User: This site sets a mixed chemical problem. A helix on the target offers greasy side chains right beside a cluster of positive charges, while a nearby loop carries negative ones. A binder has to satisfy both without burying a charge unpaired. Here are the sequences to start from.
Target, an ANTAR domain-containing protein from Nocardioides: MLADRLFEALTDLTEALDRTRTLPDASAVIADFALANLDADHAGVSLHPADGGVIRLAATSPVVHDLDAARAPGEPGPGSHDLEAGSVLTIADTRTDTRWPAWSARAAAAGVLSARLVGLTQLNQGSATLDLLSHEPHTHSTAGFLRARRAAKHAGLGLRLVDRIANLEEGLASRTLIGQAQGMLMERYGLSADHAMSYLRRNSQHANVKVRDLAEAIVADRDALPGDQPSTM
Starting binder, a minibinder of 87 residues: SKELEKLQEYLSDTFNYYSKLMNPAQKEELDTVLDAVYDVIEELHEAIESGDKSKKNKKKKKRLRKELKKAYDKFMKTIVEILKENS

Predicted structure:
């Protein structure tokens, strides 16, 4: 009976994720699912880059954002644990947990007395984590642990697929913009394809911007080009 | 029970630690073995929480504890075997 309800909820989650096109939209679907199904008062999806910090992909409540915003640069927190998909980190009572004392103190002051973080998937930008926050301490049970793990593994697959599709679309858009800018430089200055590409790379390096971003600016402003004029070699 | 909760946390921490030393196929293999441990934990938890004091349930719990030890041993053995492959 309980397993049947989770299975139906996961089927609905899969259908909802299939309709999402971005990481924030997919993450919002996951956070809402978690709030409805996973014994949490607040839920969110966070991204933990290897260089530290936290990126909030979704939150069901302001308290989730507020805890992120209160972290000092370089301050360690629960997400620093770098969770593999399906791994569960439990903070049974934020008033007594000593692993992250600054974070735990702020969580307790905000009325968040327990938390569970579950690994969703590894993305190019970092580890994605499902964050489950509660106003009651010790809300975590054997059954709750297993539900959270199963849901997170399922949701993590969907999130990774959305990310993969988005990255492929961005790569196509970048190649298109670079090709357009290259063609414009070839036409305006009579450059070969190779020389136009060399021009883009040199000006990208000089301006300290990505080639894609320079190309986008050239395409968007056909009358304005970077300060340097092409040279013969 | 608190014993099962501690075991779940230990298994999760152990998986998280050792999976970082593994390639994607090895992680998937270990994850499958870990899920088998969690399946037994779930069955044992349900048998404990039922409150059923019958001889049938007592025998079921005893069988499930043996199955849990066997599944746990397989999980640890799989870690060792994978690490040997990588050495």
């Amino acid at each position: 009976m309980l397993a049947d309800r989770l299975f139906e909820a996961l089927t609905d989650l899969t259908e909802a994720l299939d309709r999402t096109r971005t990481l924030p939209d997919a993450s919002a679907v996951i956070a809402d699912f978690a709030l409805a199904n996973l014994d949490a008062d607040h839920a969110g999806v966070s991204l933990h880059p290897a260089d530290g910090g936290v990126i909030r992909l979704a939150a069901t409540s302001p308290v989730v954002h507020d805890l992120d915003a209160a972290r000092a640069p370089g301050e360690p927190g629960p997400g620093s644990h770098d969770l593999e998909a399906g791994s569960v980190l439990t903070i049974a009572d934020t008033r007594t947990d000593t692993r992250w004392p600054a974070w735990s103190a702020r969580a307790a002051a905000a009325g968040v007395l327990s938390a569970r973080l579950v690994g969703l998937t590894q993305l190019n930008q970092g580890s994605a984590t499902l964050d489950l926050l509660s106003h009651e301490p010790h809300t975590h049970s054997t059954a709750g642990f297993l539900r959270a793990r199963r849901a997170a593994k399922h949701a993590g697959l969907g999130l990774r697929l959305v990310d993969r599709i988005a990255n492929l679309e961005e790569g196509l858009a970048s190649r298109t913009l670079i090709g357009q800018a290259q063609g414009m430089l070839m036409e305006r200055y009579g450059l070969s394809a190779d020389h136009a590409m060399s021009y883009l790379r040199r000006n990208s390096q000089h301006a300290n911007v990505k080639v894609r971003d320079l190309a986008e600016a050239i395409v968007a402003d056909r009358d304005a080009l970077p300060g340097d004029q092409p040279s013969t070699m | 029970s608190k014993e099962l909760e501690k075991l779940q946390e230990y298994l999760s921490d152990t998986f998280n630690y050792y999976s970082k030393l593994m390639n994607p196929a090895q992680k998937e293999e270990l994850d499958t073995v870990l899920d088998a441990v969690y399946d037994v934990i779930e069955e044992l938890h349900e048998a404990i929480e039922s409150g059923d004091k019958s001889k049938k349930n007592k025998k079921k719990k005893k069988r499930l504890r043996k199955e849990l030890k066997k599944a746990y041993d397989k999980f640890m053995k799989t870690i060792v075997e994978i690490l040997k492959e990588n050495s």
How does the starting binder handle the site?

Advisor: Everything said here about structure and binding comes from computation, not from measurement. In the model, two binder helices do the work. On helix 2, Tyr38 covers the target's Phe145, Leu146 and Arg149, while Asp31, Asp35, Asp39 and Glu42 pair with the target's Arg149, Arg150 and Lys153. On helix 1, Ser12 and Asn16 hydrogen-bond to the target's strand and loop. Lys20, with Lys27 from helix 2, answers the target's acidic Glu84.

User: Take Ser19Tyr on helix 1 together with Leu34Tyr on helix 2. What is the predicted net effect on binding?

Advisor: A large net loss is predicted, so the starting design remains the running best. Ser19 sits against the target's Glu84, and Leu34 only grazes Arg149. With both tyrosines in place, the model finds no reliable placement for the binder, so there are no new contacts to read. Two bulky rings probably crowd a close-fitting surface, but the pair doesn't show which one matters more.

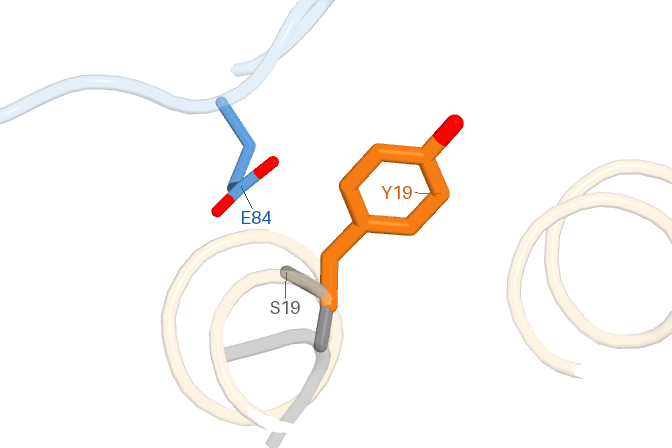
Ser19Tyr laid onto the earlier design's pose, with the old side chain in gray, the new one in orange and the target's Glu84 in blue. Here and below, any dashes link polar atoms that lie close in one sampled model; the description keeps to bonds found in a majority of the models.

User: Next, Leu4Phe on helix 1 with Asp39Asn on helix 2. True or false: compared with the running best, this variant changes predicted binding very little.

Advisor: False; binding is predicted to deteriorate, and neither mutation is kept. Phe4 actually touches the target's Thr142 more firmly than Leu4 does. Asp39, however, forms a salt bridge with the target's Arg150, and Asn39 keeps only a hydrogen bond. Losing a negative charge beside an arginine is a plausible reason, though the two mutations are not separated.

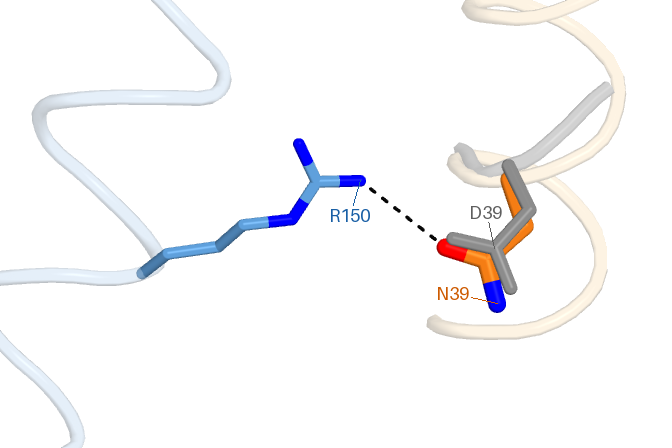
Asp39Asn beside the target's Arg150.

User: Now three together: Gln8Ser on helix 1, His45Asn on helix 2 and Asp73Asn on helix 3. Is the variant expected to be affinity-enhancing or affinity-reducing?

Advisor: It is expected to be enhancing, and all three mutations carry forward into a new running best. Gln8 hydrogen-bonds to the backbone of the target's Thr142 and also touches Phe145; Ser8 keeps only the Phe145 contact. Asn45 stays against Thr142 as His45 does, and residue 73 doesn't reach the target. The gains lie nearby: the backbones of Ser1 and Glu5 now hydrogen-bond to Thr142, and Glu5 pairs with the target's Arg116. The smaller serine may make room for this, but the credit belongs to the set.

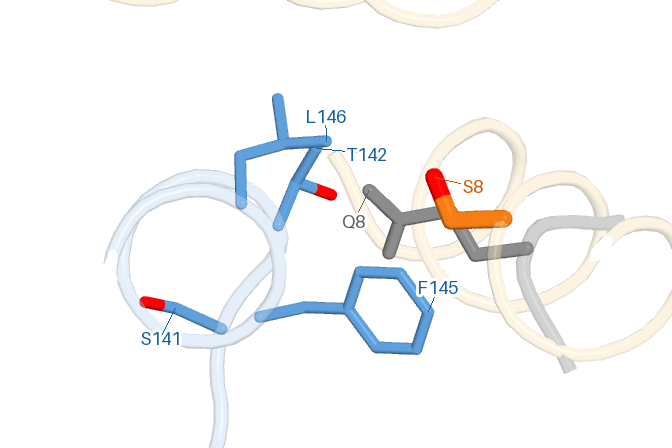
Gln8Ser, with the target's Ser141, Thr142, Phe145 and Leu146.

User: On that new background, consider Glu42Lys on helix 2. What is its predicted impact on binding strength?

Advisor: Binding strength is predicted to fall sharply, so Glu42 stays. It lies against the target's Leu146 and forms a salt bridge with Arg150. With Lys42, the model can't dock the binder with any confidence. The likely reason is charge: lysine puts a positive group where an arginine needs a negative partner.

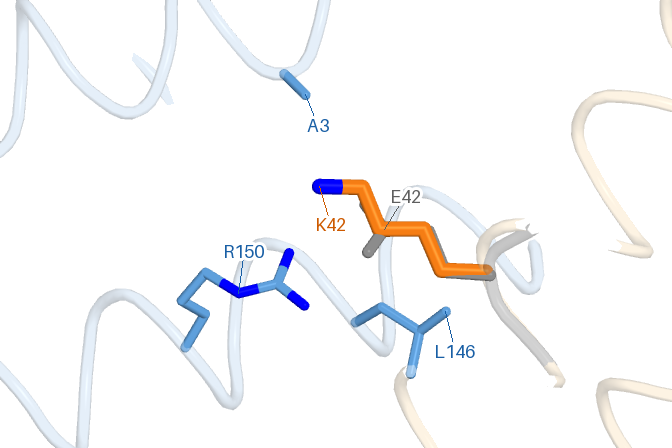
Glu42Lys laid onto the earlier design's pose, with the target's Ala3, Leu146 and Arg150.

User: Back to helix 1, with Tyr17Thr and Ser19Ala together. Do they weaken or strengthen predicted binding?

Advisor: They strengthen it, by prediction, and both join the running best. Residue 17 doesn't touch the target before or after the change. Ala19 keeps Ser19's contact with the target's Glu84, so a small side chain without a hydroxyl is at least compatible with that spot. The listed contacts don't explain the gain, and it can't be assigned to either mutation.

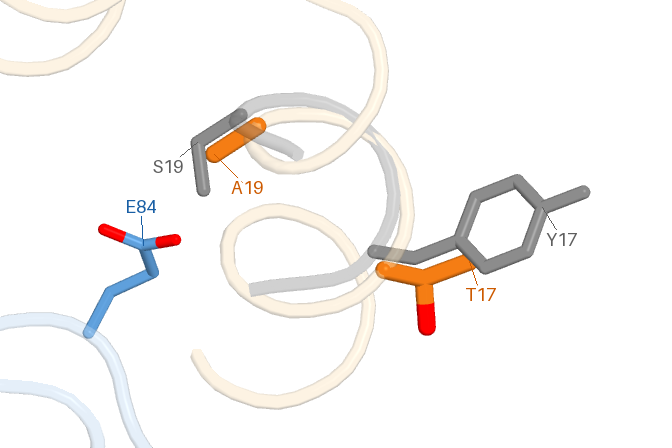
Ser19Ala and Tyr17Thr, with the target's Glu84.

User: Say we engineer Ser1Asn, Glu5Asp and Leu34Phe into the running best. Gain, loss, or no real change in predicted binding?

Advisor: A large loss is predicted, and none of the three is kept. Before the change, Ser1 and Glu5 hold the target's Thr142 through their backbones, Glu5 also pairs with Arg116 and touches His140 and Ser141, and Leu34 lies against Arg149. Afterwards the predicted pose can't be trusted. The extra bulk of Phe34 is one suspect, but this variant alone can't settle it.

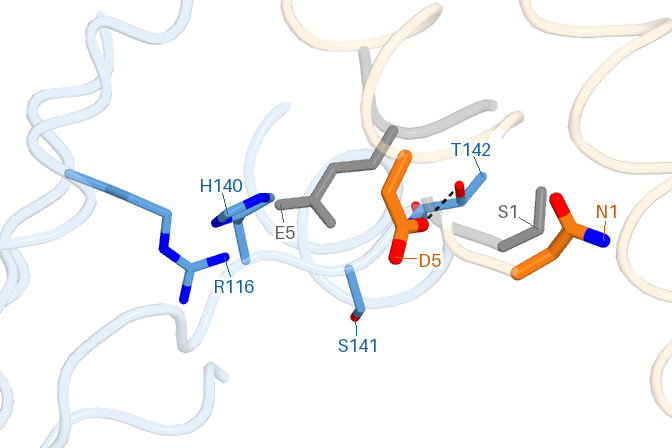
Glu5Asp and Ser1Asn, with the target's Arg116, His140, Ser141 and Thr142.

User: What about the two lysines facing the acidic loop? What is the predicted net effect of Lys20Asn plus Lys27Asn?

Advisor: A net loss in binding is predicted, so both lysines stay. Lys20 hydrogen-bonds to the backbone of the target's Asp82 and forms a salt bridge with its side chain; Asn20 makes only slight contact there. Lys27 has a salt bridge with Glu84, which Asn27 reduces to a hydrogen bond. Ser12 also loses its contact with the target's Phe145. Asparagine is shorter and uncharged, so it probably answers these acids less well.

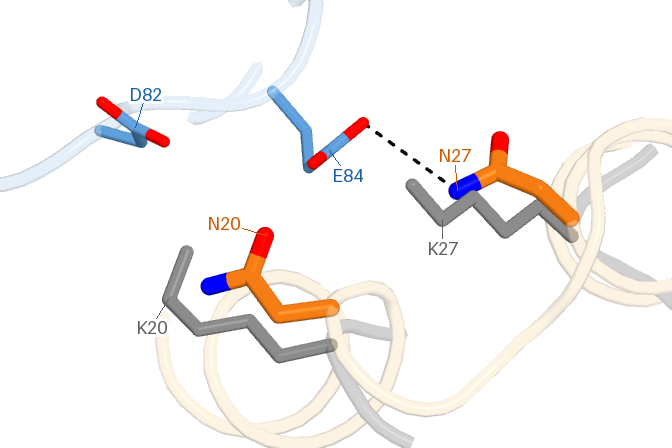
Lys27Asn and Lys20Asn, with the target's Asp82 and Glu84.

User: Tyr38His changes one aromatic ring for another, in the middle of helix 2. True or false: predicted binding barely changes.

Advisor: False; binding is predicted to deteriorate greatly, and Tyr38 stays. That tyrosine spans the target's Phe145, Leu146 and Arg149. With histidine, no dependable pose emerges. Histidine is smaller and more polar, so it probably covers this greasy patch poorly even though it is aromatic.

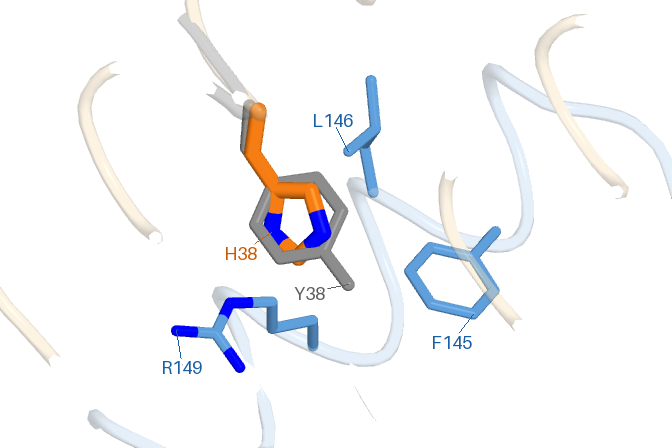
Tyr38His laid onto the earlier design's pose, with the target's Phe145, Leu146 and Arg149.

User: Now Leu34Phe by itself. Is it expected to be affinity-enhancing or affinity-reducing?

Advisor: It is expected to be strongly reducing, and Leu34 remains in the running best. Leu34 rests against the target's Arg149, and the phenylalanine variant has no pose worth interpreting. This isolates one mutation from the earlier triple: Phe34 alone is enough for a large predicted loss. The site probably has little room for a ring, which also fits the failed variant that carried Tyr34.

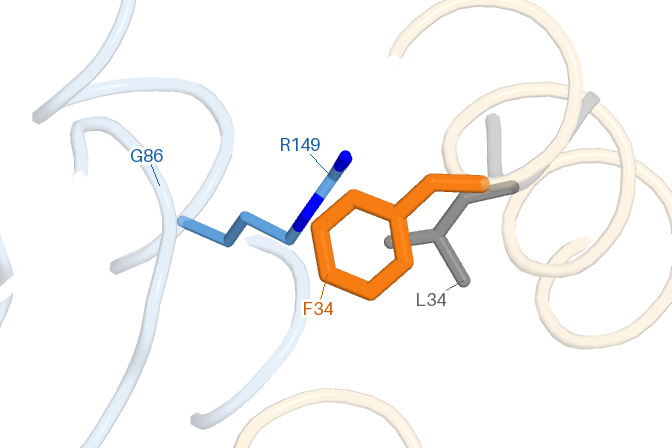
Leu34Phe, with the target's Gly86 and Arg149.

User: Asp31Glu keeps the charge and adds one carbon to the side chain. What is its predicted impact on binding strength?

Advisor: Binding strength is predicted to decrease by a large margin, so Asp31 stays. Asp31 forms salt bridges with both Arg149 and Lys153 of the target, while Glu31 keeps only the one with Lys153. The added length probably doesn't suit this spot, although one lost salt bridge seems a thin explanation for so large a drop.

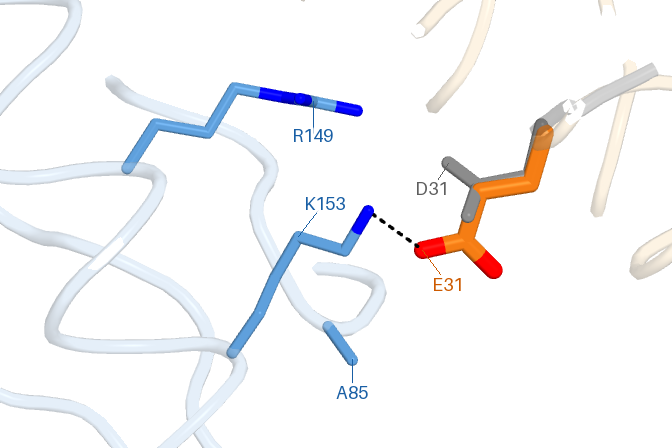
Asp31Glu, with the target's Ala85, Arg149 and Lys153.

User: Two positions changed earlier come up again, as Ser8Thr and Asn45Met. Do they weaken or strengthen predicted binding?

Advisor: They weaken it, by prediction, and the running best keeps Ser8 and Asn45. Both new side chains hold their local contacts: Thr8 still meets the target's Phe145, and Met45 touches Thr142 and also Ala143. The losses are at the start of the binder, where Ser1 and Glu5 no longer hydrogen-bond to Thr142 and Glu5 leaves Ser141. Added bulk may disturb that end, but the mutations aren't tested apart.

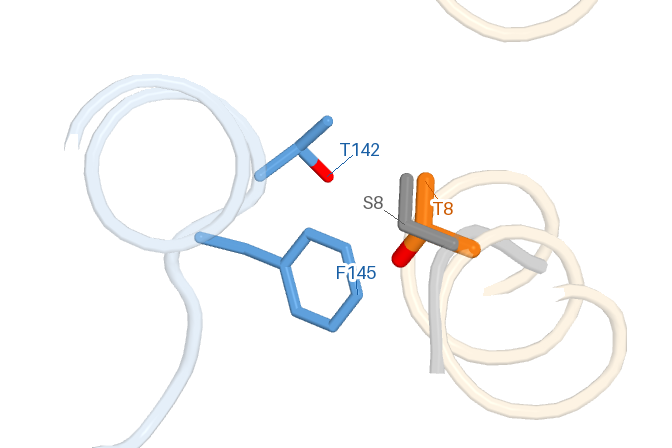
Ser8Thr, with the target's Thr142 and Phe145.

User: Suppose Ser12Trp is engineered into helix 1. Gain, loss, or no real change in predicted binding?

Advisor: A large loss is predicted, and Ser12 stays. The serine side chain hydrogen-bonds to the backbone of the target's Val88 and lies against Phe145. With tryptophan, the binder's position becomes too uncertain to read. A side chain this large probably can't fit where serine does.

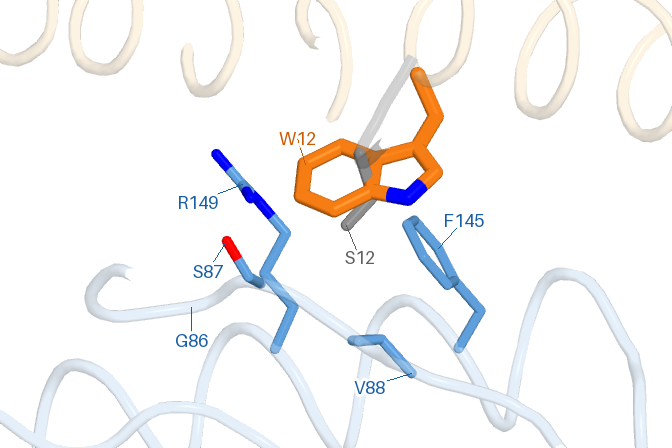
Ser12Trp, with the target's Gly86, Ser87, Val88, Phe145 and Arg149.

User: Since Arg149 is close by, try an acid at position 38: Tyr38Asp. What is the predicted net effect on binding?

Advisor: A large net loss is predicted, so Tyr38 is retained again. Its contacts with the target's Phe145, Leu146 and Arg149 give way to a model with no trustworthy pose. Aspartate has the right charge for Arg149 but is small and strongly polar, so it probably can't replace tyrosine's cover over Phe145 and Leu146.

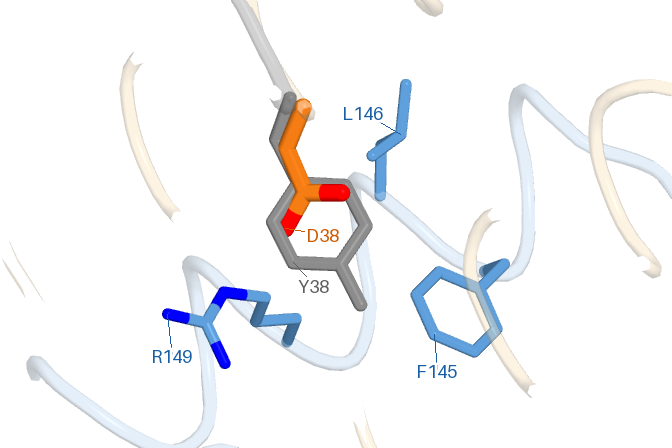
Tyr38Asp laid onto the earlier design's pose, with the target's Phe145, Leu146 and Arg149.

User: Next is a triple: Glu5Asp on helix 1, with Ile41Val and Asn45Tyr on helix 2. True or false: it changes predicted binding very little.

Advisor: True; predicted binding is about the same, and the running best is left as it is. Asp5 loses the salt bridge with the target's Arg116 and the contact with His140, but its side chain hydrogen-bonds to Thr142. Val41 gives up a slight touch on Leu146. Tyr45 adds Ala143 to its Thr142 contact, while Ser1 loses its backbone hydrogen bond to Thr142. Gains and losses may simply offset each other.

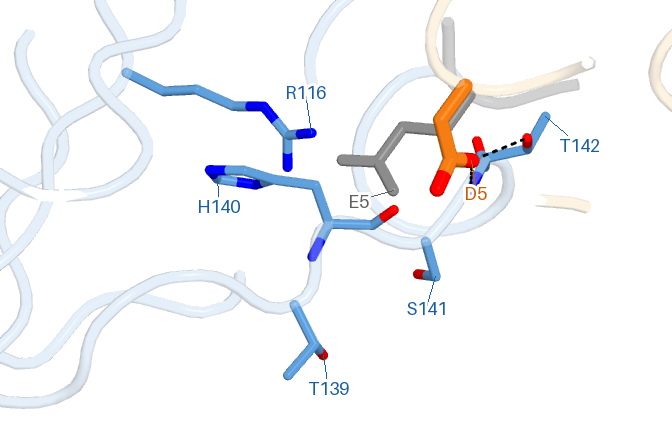
Glu5Asp, with the target's Arg116, Thr139, His140, Ser141 and Thr142.

User: Phe15Ile swaps an aromatic side chain on helix 1 for a branched one. Is it expected to be enhancing or reducing?

Advisor: It is expected to be strongly reducing, so Phe15 stays. The phenylalanine rests against the target's Glu84, and the isoleucine variant yields no reliable pose. Isoleucine is smaller and has no ring, which may matter, but that single contact hardly accounts for the size of the drop.

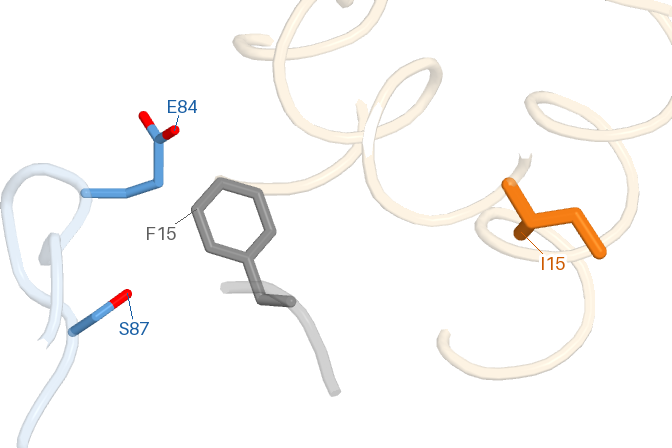
Phe15Ile laid onto the earlier design's pose, with the target's Glu84 and Ser87.

User: Val80Pro is on helix 3, away from the target. What is its predicted impact on binding strength?

Advisor: Binding strength is predicted to increase, and Pro80 joins the running best. Neither side chain touches the target, so the contacts don't explain the gain. It is a surprising one, since proline often disturbs helices. Any benefit is presumably indirect.

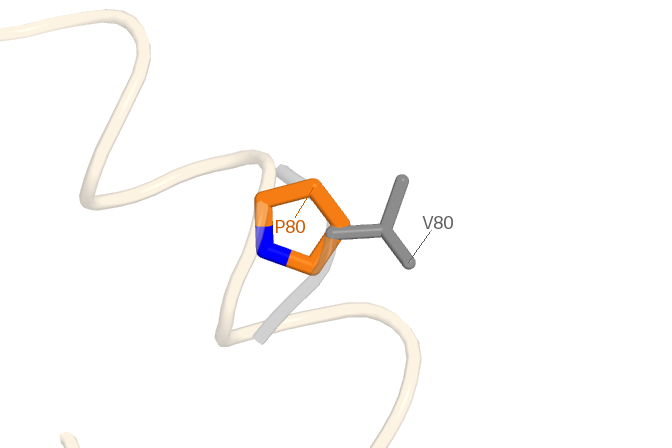
Val80Pro on the binder's helix 3, with no target residue close enough to be drawn.

User: Tyr10Lys is another position that doesn't touch the target, this time on helix 1. Does it weaken or strengthen predicted binding?

Advisor: It strengthens it, by prediction, and Lys10 is carried forward. Residue 10 makes no target contact either way. Elsewhere, Leu34 settles more firmly against the target's Arg149, while Glu9 loses a salt bridge with Arg116. That is a mixed exchange, and it leaves the cause open.

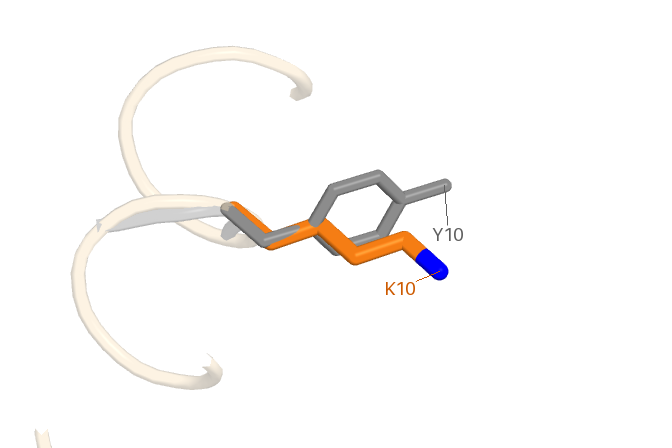
Tyr10Lys on the binder's helix 1, with no target residue close enough to be drawn.

User: Finally, Ser1Leu, Glu9Gly and Lys20Asn together. Gain, loss, or no real change in predicted binding?

Advisor: A loss is predicted, and none of them is kept. Leu1 loses the backbone hydrogen bond to the target's Thr142, Gly9 has almost nothing left to touch Phe145 with, and Asn20 gives up the salt bridge with Glu84 and the hydrogen bond to the backbone of Asp82. Glu5 also leaves Ser141. Removing a charge and a side chain from the interface plausibly costs binding, but the shares can't be divided.

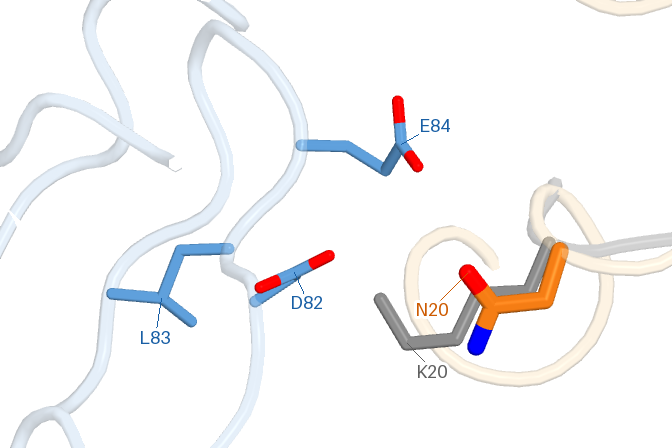
Lys20Asn, with the target's Asp82, Leu83 and Glu84.

User: So which design comes out on top, and what does this target want from a binder?

Advisor: The overall best is the running best that includes Tyr10Lys. It carries Gln8Ser, Tyr10Lys, Tyr17Thr, Ser19Ala, His45Asn, Asp73Asn and Val80Pro, and is predicted to bind far better than the start.
Final binder: SKELEKLSEKLSDTFNTYAKLMNPAQKEELDTVLDAVYDVIEELNEAIESGDKSKKNKKKKKRLRKELKKAYNKFMKTIPEILKENS

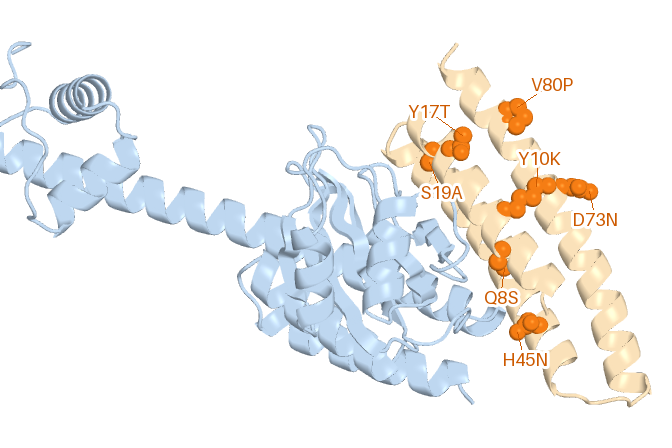
The whole final complex, with the target in pale blue, the binder in pale orange and the side chains that differ from the start as orange spheres.

User: And the lessons?

Advisor: The predictions favor a large aromatic at position 38, where tyrosine covers the target's Phe145 and Leu146; histidine and aspartate both fail there. Around it they favor acids facing the target's Arg149, Arg150 and Lys153: aspartate at 31, where even glutamate does poorly, and glutamate rather than lysine at 42. Asp35 makes similar salt bridges but is never varied. Leucine suits position 34, and aromatic rings there are best avoided.

On helix 1, they favor serine at 12, not tryptophan, and phenylalanine at 15, not isoleucine. Small residues look right at 8 and 19, though those changes were always tested in company. Lysines at 20 and 27 suit the acidic Asp82 and Glu84; asparagine looks worse, again only in combinations. The salt bridge to Arg116 seems dispensable, since the final design lacks it. Positions away from the interface deserve attention too: Lys10 and Pro80 each help on their own, for reasons the contacts don't reveal.